# Side-chain changes in a minibinder against acyl-homoserine-lactone synthase

The target is acyl-homoserine-lactone synthase from Pseudomonadota.

Target sequence: MNIVTGTADTLPAGLLFDMAHYRYRVFVERLGWQLQHHGRLELDQFDRRDTLYVIARQRGGELRGVARLLPTDQPYLLATAFAQLLPGRPLPRSPEIWELSRFAAVDLDASGREGTRFGASEVALALLRGAMQLAAQRGARALVTASPIGIERLLRIAGIAASRMAPPVAIGGHRMFACRIELSSTRPAPASASGGDGGTLAPLSRAVPVRPRSPRRRSCSPISV

Starting binder: MSSDDKEKELFSLLEKLLSGKSNDKSLFDEFLKKFDNEDITFSDELVDMLYAFMFFLFPPFFF

In silico complex, binder last:
């Protein structure tokens, strides 16, 4: 299983369409979300030339997961469709803050194909940490999401520092919140080092699903809410 | 109802969603209500499956 990253212009040929089809199969077919789609391809107005994708791929090309990163200094989903999650508060707008969306690590073949070396949760965590690493390489200090409140518990179990940017809001009968995920306290990678990397991120070497270590440390990034 | 029984219900809903056979909005809404219920203790097995649906977009207004 390999993690591939890039934009529409830097991904290997055909991979963008494979990703859009995987999104359709997960979000439209399996989850029944009523999303804009073009035949069997799920894309929206935020799938732009500056959009970054993180894609988990099986040997032989089969997709096992996807994630999307949007810079907050351009239009993004939370600010456009979920601004009610930050009522009377500044919407993030910074090259140091990116939005994570369209995340899934579903094994669509229903076989044991998630790889016995990683287990089911290891693909999802490799994707999430890969997205965090890619954003940090682009200078981000935080990710933001629009999520159901249950995501908080999954992030906590994974040992990922996250906070509520505002109190949760009921949307369609469900409690939603704007989540801020803190990236590593290490400095961002230099911007020039990101070029030409349509390739594979280094695999996460540890068995991350081993329980979250010690109680969450509050890591306060500069206030950018 | 015990936390163990509530977890079994959540596990069952997740399996139905993953199968794709009973795909409708009400199944997803029921899943999400239980997923958000803080009284339910997640077993390691359930957490493993839930990470596959670690979606950072929930579009209740997209239909």
């Amino acid at each position: 299983m390999n993690i591939v990253t890039g934009t529409a212009d830097t991904l290997p040929a055909g991979l963008l369409f494979d990703m859009a089809h995987y999104r359709y199969r997960v979000f439209v077919e399996r989850l029944g979300w009523q999303l804009q789609h073009h035949g069997r391809l799920e894309l929206d107005q935020f799938d732009r030339r500056d959009t970054l994708y993180v894609i988990a791929r099986q040997r032989g090309g089969e997709l096992r997961g996807v994630a999307r990163l949007l810079p907050t200094d351009q239009p993004y989903l939370l600010a456009t469709a979920f601004a009610q999650l930050l009522p009377g508060r500044p919407l993030p707008r910074s090259p140091e803050i990116w939005e994570l969306s369209r995340f899934a690590a579903v094994d669509l073949d229903a076989s044991g194909r998630e790889g016995t070396r990683f287990g089911a949760s290891e693909v999802a965590l490799a994707l999430l940490r890969g997205a965090m690493q890619l954003a940090a390489q682009r200078g981000a200090r935080a990710l933001v999401t629009a999520s159901p409140i249950g995501i908080e518990r999954l992030l906590r179990i994974a040992g990922i520092a996250a906070s509520r940017m505002a109190p949760p809001v009921a949307i369609g009968g469900h409690r939603m919140f704007a989540c801020r995920i803190e990236l590593s306290s290490t400095r961002p990678a230099p911007a020039s080092a990101s070029g030409g990397d349509g390739g594979t991120l280094a695999p996460l070497s540890r068995a991350v699903p081993v329980r979250p270590r010690s109680p969450r440390r509050r890591s306060c990034s500069p206030i950018s809410v | 109802m015990s936390s163990d029984d509530k977890e079994k219900e959540l596990f069952s809903l997740l399996e139905k969603l993953l199968s794709g056979k009973s795909n409708d909005k009400s199944l997803f809404d029921e899943f999400l209500k239980k997923f958000d219920n803080e009284d339910i203790t997640f077993s390691d097995e359930l957490v493993d499956m839930l990470y596959a649906f670690m979606f950072f977009l929930f579009p209740p207004f997209f239909f």

All structures and outcomes described here are computed predictions, not experimental measurements.

## D36→N/F63→Q

The D36→N/F63→Q mutant has higher predicted affinity than the starting binder and becomes the parent. In the binder's second helix, D36 hydrogen bonds to the backbone of target G150, whereas N36 also bonds to the backbones of I149 and R175. An amide both donates and accepts hydrogen bonds, which probably suits this exposed main chain. Binder F56 also gains bonds to target S147. Position 63 has no stable contact before or after, so N36 is the likelier contributor.

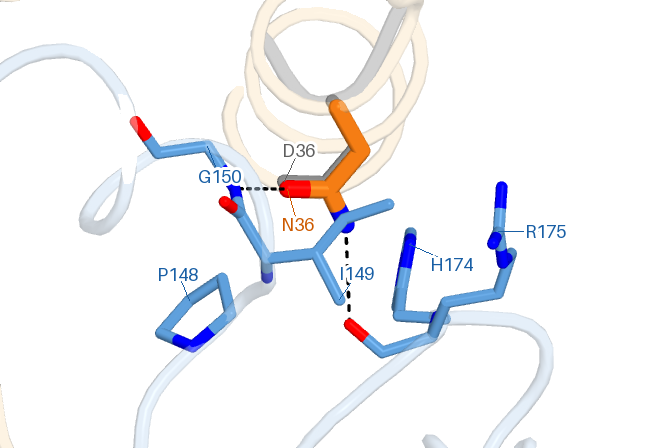
Binder D36→N near target I149, G150 and R175, with the old side chain in gray, the new one in orange and target residues in blue. Each close-up shows one of several predicted models, with close polar atoms joined by dashes; only those that persist from model to model count as bonds in the text.

## D48→E/F53→L

Predicted affinity is much lower for D48→E/F53→L, and the parent stays. Both changes lie in the binder's third helix. The longer E48 gives up the aspartate's hydrogen bonds to target S121 and rests against F118, while the smaller L53 loses the phenylalanine's contact with target L31. Binder F55 and F56 also lose hydrophobic contacts, suggesting that the disturbance spreads into the following loop.

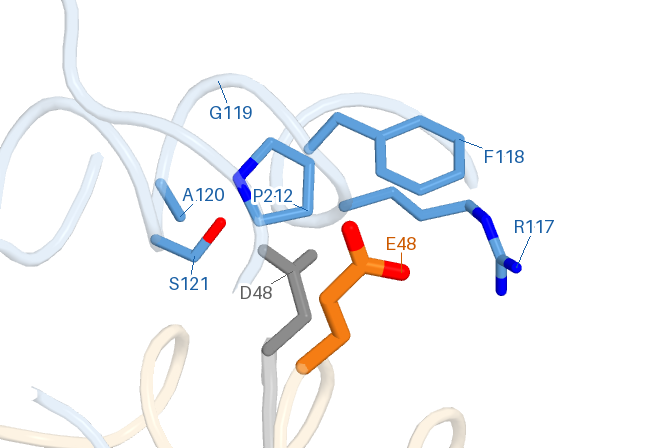
Binder D48→E beside target residues R117 to S121.

## L32→Y/L57→Y

L32→Y/L57→Y is expected to be a weaker binder and is dropped. In the second helix, Y32 keeps the leucine's contacts with target P148 and H174. In the binder's C-terminal loop, L57 lies along target E99, S101, T145 and A146, with a main-chain hydrogen bond to A146, but Y57 only grazes W33 and P148. The bonds from binder F56 to target S147 also disappear. The ring at 57 may be too bulky to sit in this site.

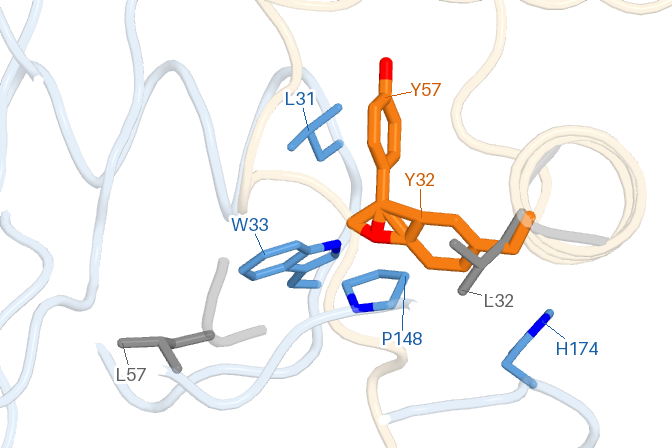
Binder L32→Y/L57→Y near target L31, W33, P148 and H174, with the parent superimposed on the mutant's pose.

## N23→E/L32→F

With N23→E/L32→F, predicted affinity is lower, so neither change is kept. Binder loop residue N23 brushes target R30, L31 and G32, and E23 makes no lasting contact. F32 still meets target P148 and H174, but binder F56 loses its bonds to S147 and binder L57 shifts from A146 toward W33 and R102. Both aromatic replacements at 32 thus accompany a displaced loop, hinting that leucine fits better.

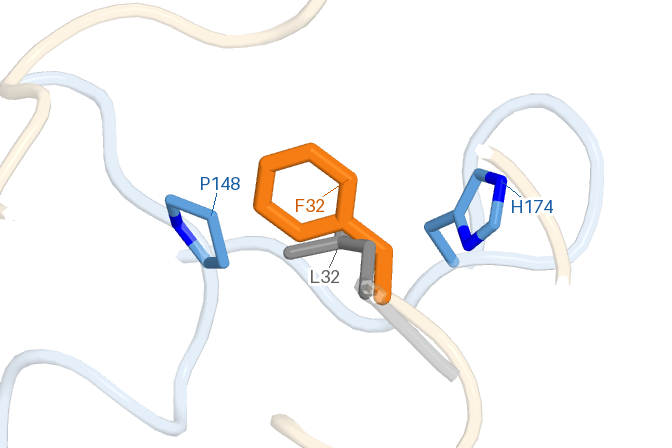
Binder L32→F beside target P148 and H174.

## D24→L/N36→W

D24→L/N36→W is expected to be a far weaker binder and is discarded. No reliable complex is predicted, so its contacts are unknown. In the parent, loop residue D24 has no stable partner, while N36 bonds to the backbone of target I149, G150 and R175. A large indole is unlikely to reproduce that arrangement, making W36 the more plausible cause.

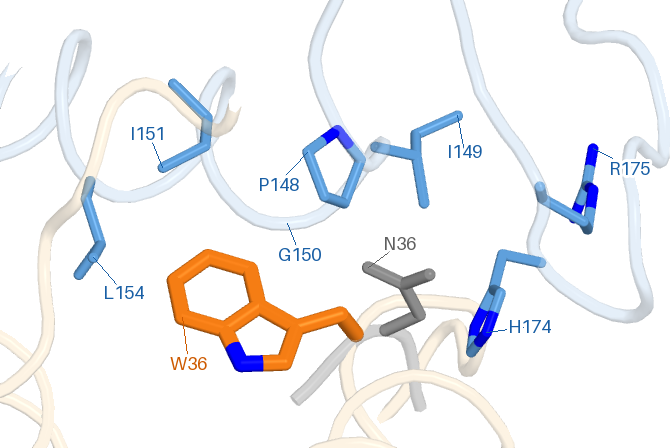
Binder N36→W near target I149, G150, H174 and R175.

## D48→E/P59→R

The parent also outranks D48→E/P59→R, whose predicted affinity is lower. E48 again trades the hydrogen bonds with target S121 for contact with F118. In the binder's loop, P59 only skims target F82, whereas R59 bonds to the backbone of G32 and lies against W33. The repeated loss at S121 points to E48 as a liability, although removing the proline may matter too.

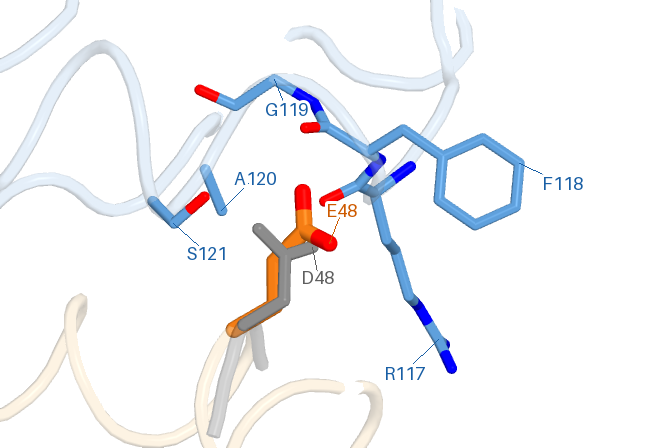
Binder D48→E with target F118, A120 and S121.

## K25→R/F42→W/Y51→F

K25→R/F42→W/Y51→F is expected to be a stronger binder, and all three changes carry forward. In the loop before the binder's third helix, W42 extends the phenylalanine's contact with target R153 to L154 and I157. Within that helix, F51 gives up the tyrosine's hydrogen bond to the target L154 backbone, keeps its contacts with S121, L125 and L154, and adds A158. Position 25 has no steady contact in either form. Fuller nonpolar coverage of the target helix around L154 may explain the gain, though neither aromatic change is tested alone.

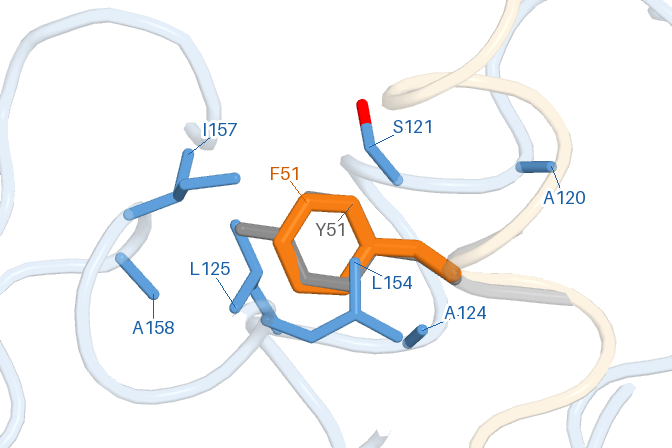
Binder Y51→F among target S121, L125, L154 and A158.

## N36→L/L57→Y

Predicted affinity falls steeply with N36→L/L57→Y, which is set aside. L36 still touches target I149, but its side chain cannot form the asparagine's hydrogen bonds. Y57 loses the leucine's seat against target L77, F82 and S101 and the main-chain bond to A146, leaving only glancing contacts. The result is consistent with a need for polarity at 36 and limited room at 57.

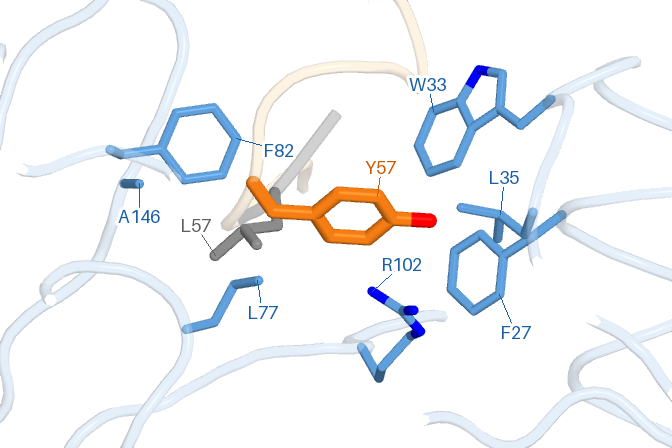
Binder L57→Y near target W33, L77, F82 and A146.

## M49→L/F62→Y

M49→L/F62→Y leaves predicted affinity about the same, and the parent is retained. In the third helix, L49 contacts target R117 as methionine does. Near the binder's C-terminus, Y62 keeps the ring's contact with target I171 and adds a hydrogen bond to the G172 backbone. Any benefit may be offset by losses elsewhere, as binder M54 leaves target L128 and binder L57 leaves L77 and F82.

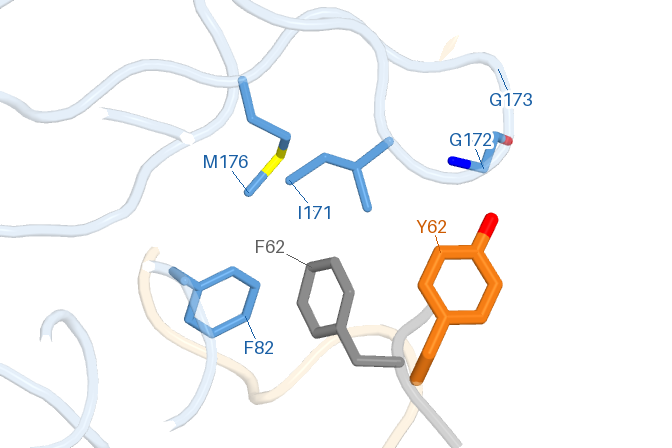
Binder F62→Y beside target I171 and G172.

## L32→Q/E38→Y/D48→M

Much weaker binding is expected from L32→Q/E38→Y/D48→M, and it goes no further. The mutant has no dependable placement on the target. It removes the leucine lying against target P148 and H174, the loop glutamate forming salt bridges with R164 and R175, and the aspartate bonded to S121. Their separate effects cannot be resolved.

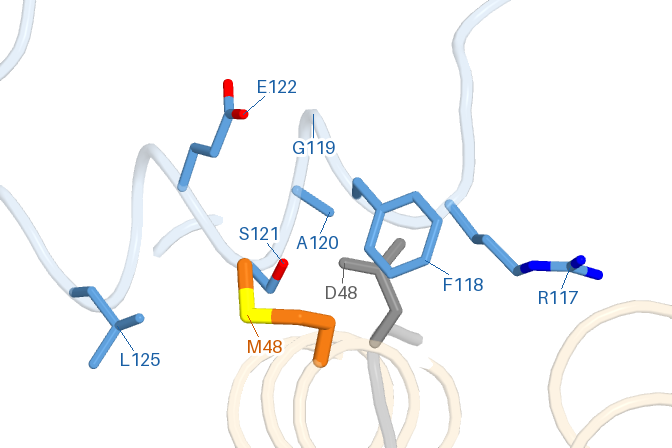
Binder D48→M near target F118, S121 and L125.

## E15→M/L57→Q

Predicted affinity is essentially unchanged by E15→M/L57→Q, so the parent stands. In the binder's first helix, M15 loses the glutamate's salt bridge with target R117. Of the leucine's contacts, Q57 keeps only target S101, while binder K33 and M54 gain contacts with target H174 and I151, respectively. Position 57 apparently accepts a flexible polar side chain more readily than a ring.

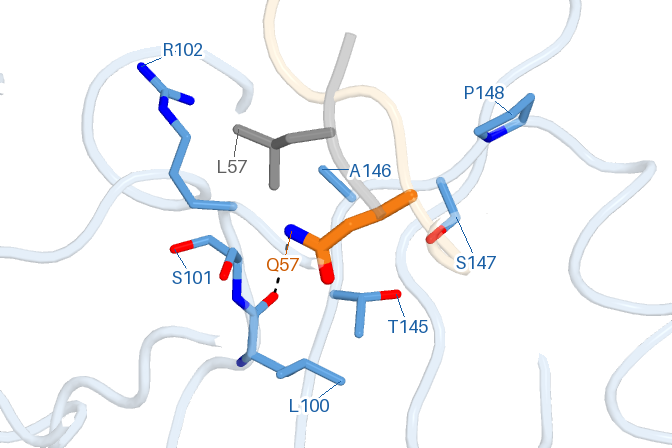
Binder L57→Q near target S101, R102 and A146.

## V47→R/A52→Y

V47→R/A52→Y, with both changes in the third helix, has lower predicted affinity and is not adopted. R47 contacts target I157 as valine does. A52 is only lightly in touch with the target, whereas Y52 reaches R64, V106, D107 and A120 and bonds to the D107 backbone. These added contacts do not explain the decline. A charge beside nonpolar I157, or crowding by the tyrosine, could be responsible.

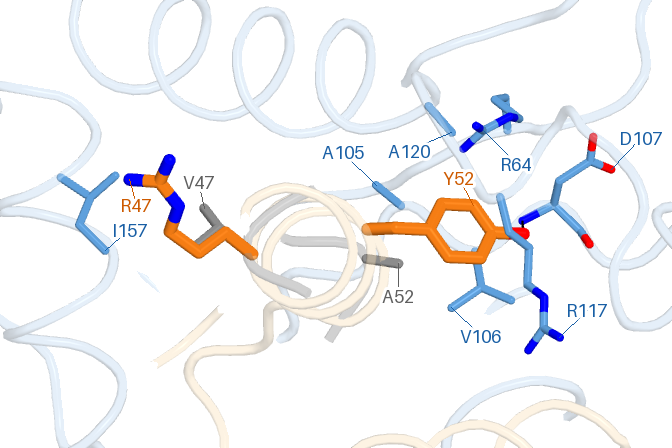
Binder V47→R/A52→Y with target R64, V106, D107, A120 and I157.

## F35→T/F53→Y/F61→W

The F35→T/F53→Y/F61→W mutant is expected to bind far more weakly and is dropped. In the second helix, F35 covers target P148, G150, I151 and L154, but the small T35 scarcely reaches G150, and neighboring binder N36 loses its bonds to target I149 and R175. Y53 leaves target L31 and only grazes R30. Loop residue 61 moves from faint contact with target I171 to lie against H174. Lost hydrophobic burial at 35, and perhaps 53, is the likeliest explanation.

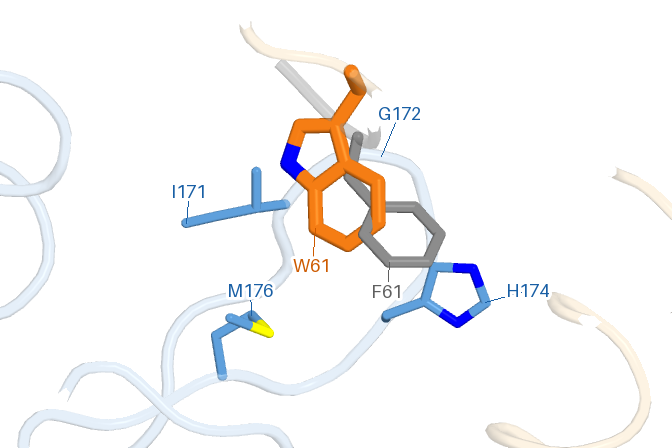
Binder F61→W near target I171 and H174.

## D29→L/D48→Q

D29→L/D48→Q has about the same predicted affinity as the parent and does not replace it. In the second helix, L29 stays against target H174 without the aspartate's hydrogen bond. Q48 preserves a hydrogen bond to target S121, which the similarly sized E48 does not. That bond therefore seems more important than a negative charge at 48.

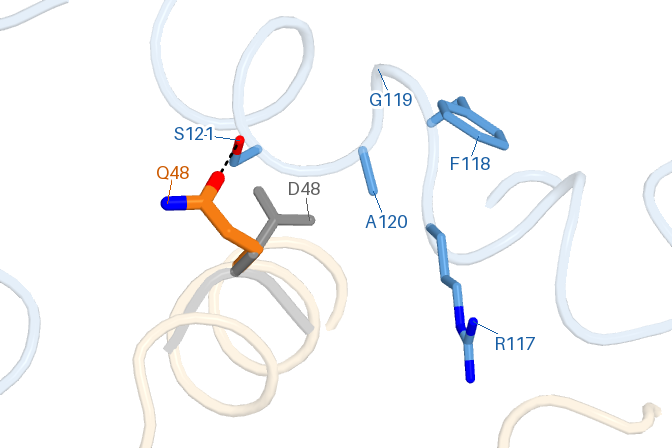
Binder D48→Q beside target A120 and S121.

## L17→E/F51→Y

For L17→E/F51→Y, predicted affinity is much lower, and the parent is kept. The mutant yields no trustworthy binding geometry. In the parent, first-helix L17 only brushes target R30, while F51 sits among S121, L125, L154 and A158. Earlier designs accommodate Y51, so the contacts do not account for so large a loss. E17 might disturb the binder's own fold.

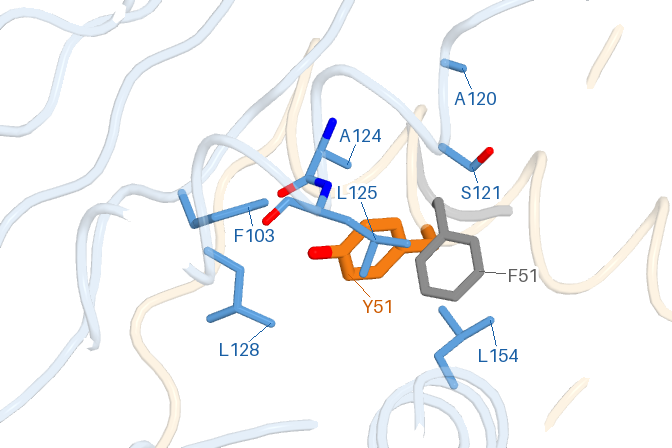
Binder F51→Y near target S121, L125 and L154, with the mutant superimposed on the parent's pose.

## L57→E/F58→I

L57→E/F58→I is expected to be a stronger binder and becomes the parent. E57 keeps the main-chain bond to target A146 and the contact with L77, exchanges F82 and S101 for W33 and R102, and forms both a salt bridge and a backbone hydrogen bond with R102. Its neighbor I58 lies against target F82, A146 and M176, where F58 meets W33, P148 and M176. The glutamate plausibly satisfies an arginine in otherwise hydrophobic surroundings while isoleucine takes over F82, but the two contributions are not separated.

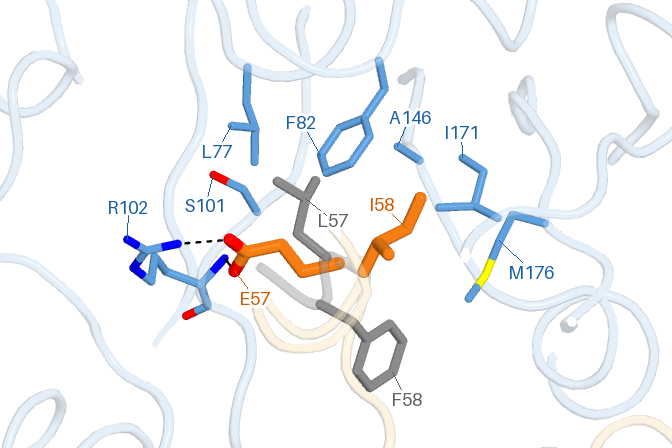
Binder L57→E/F58→I among target L77, F82, R102, A146 and M176.

## D29→E/E38→R/A52→T

Predicted affinity hardly moves with D29→E/E38→R/A52→T, and none of the changes is retained. E29 keeps the hydrogen bond to target H174, and T52 keeps the contact with A120. E38 pairs with target R164 but lies near the like-charged E152, whereas R38 pairs with E152 but approaches R156, R164 and R175. This mixed patch appears to offer either charge both attraction and repulsion.

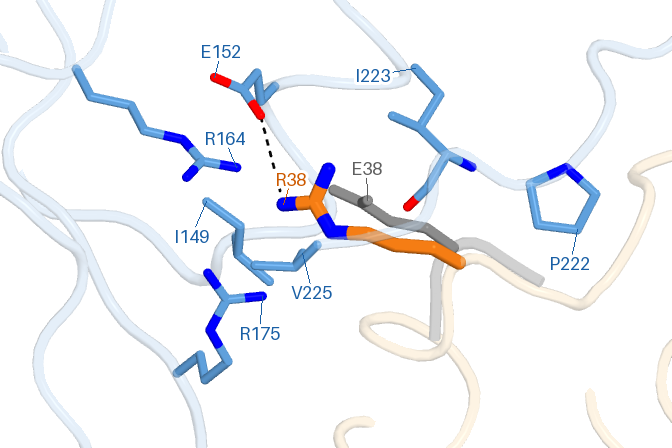
Binder E38→R near target E152, R164 and R175.

## N23→D/D29→V/S43→T

N23→D/D29→V/S43→T is expected to bind about as well as the parent, which remains in place. D23 loses the asparagine's bond to the target R30 backbone and its contact with L31. V29 retains only faint contact with target H174, and loop position 43 has no stable partner before or after. The hydrogen bonds at 23 and 29 seem to contribute little.

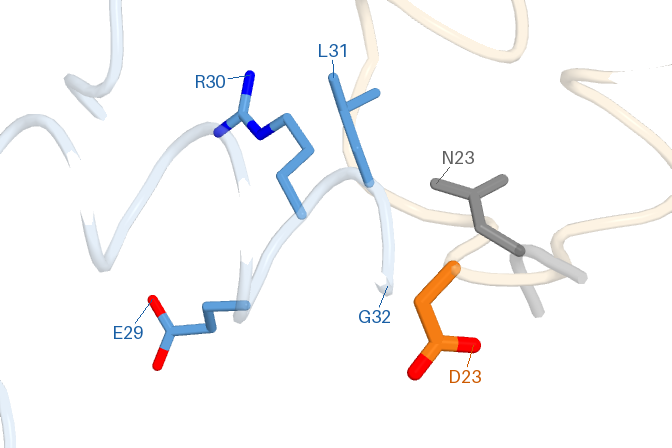
Binder N23→D beside target R30, L31 and G32.

## The resulting design

The best design overall is the L57→E/F58→I mutant, which also carries K25→R, D36→N, F42→W, Y51→F and F63→Q. Its predicted affinity is much higher than that of the starting binder, and its interface is modelled with confidence.

Final binder: MSSDDKEKELFSLLEKLLSGKSNDRSLFDEFLKKFNNEDITWSDELVDMLFAFMFFEIPPFFQ

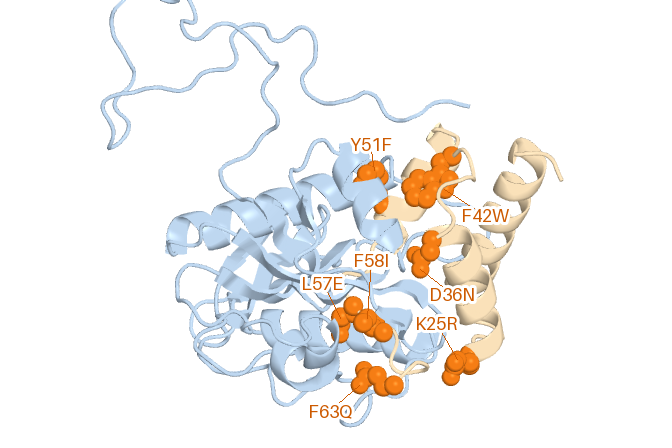
The final complex, with the target in pale blue, the binder in pale orange and side chains that differ from the start as orange spheres.

## What the predictions favor

Because every mutant combines changes, preferences at single positions are inferences. The predictions favor broad hydrophobic coverage of the target surface from P148 to A158, supplied by binder L32, F35, W42, V47, L50 and F51. Binder F53 covers target L31, and M54, F55 and F56 extend the nonpolar interface, with F56 reaching target L100, F103 and L128.

The favored polar groups have specific partners: an amide at binder position 36 for the target backbone at I149, G150 and R175, aspartate or glutamine at 48 for target S121, and glutamate at 57 for target R102, with isoleucine beside it at 58. Position 29 tolerates varied side chains, and 38 accepts either charge.

The predictions argue against rings at binder positions 32 and 57, nonpolar replacements at 36, glutamate at 48, and replacing the phenylalanines at 35 and 53. Arginine at 47 together with tyrosine at 52 is also disfavored, showing that added contacts alone do not ensure higher predicted affinity.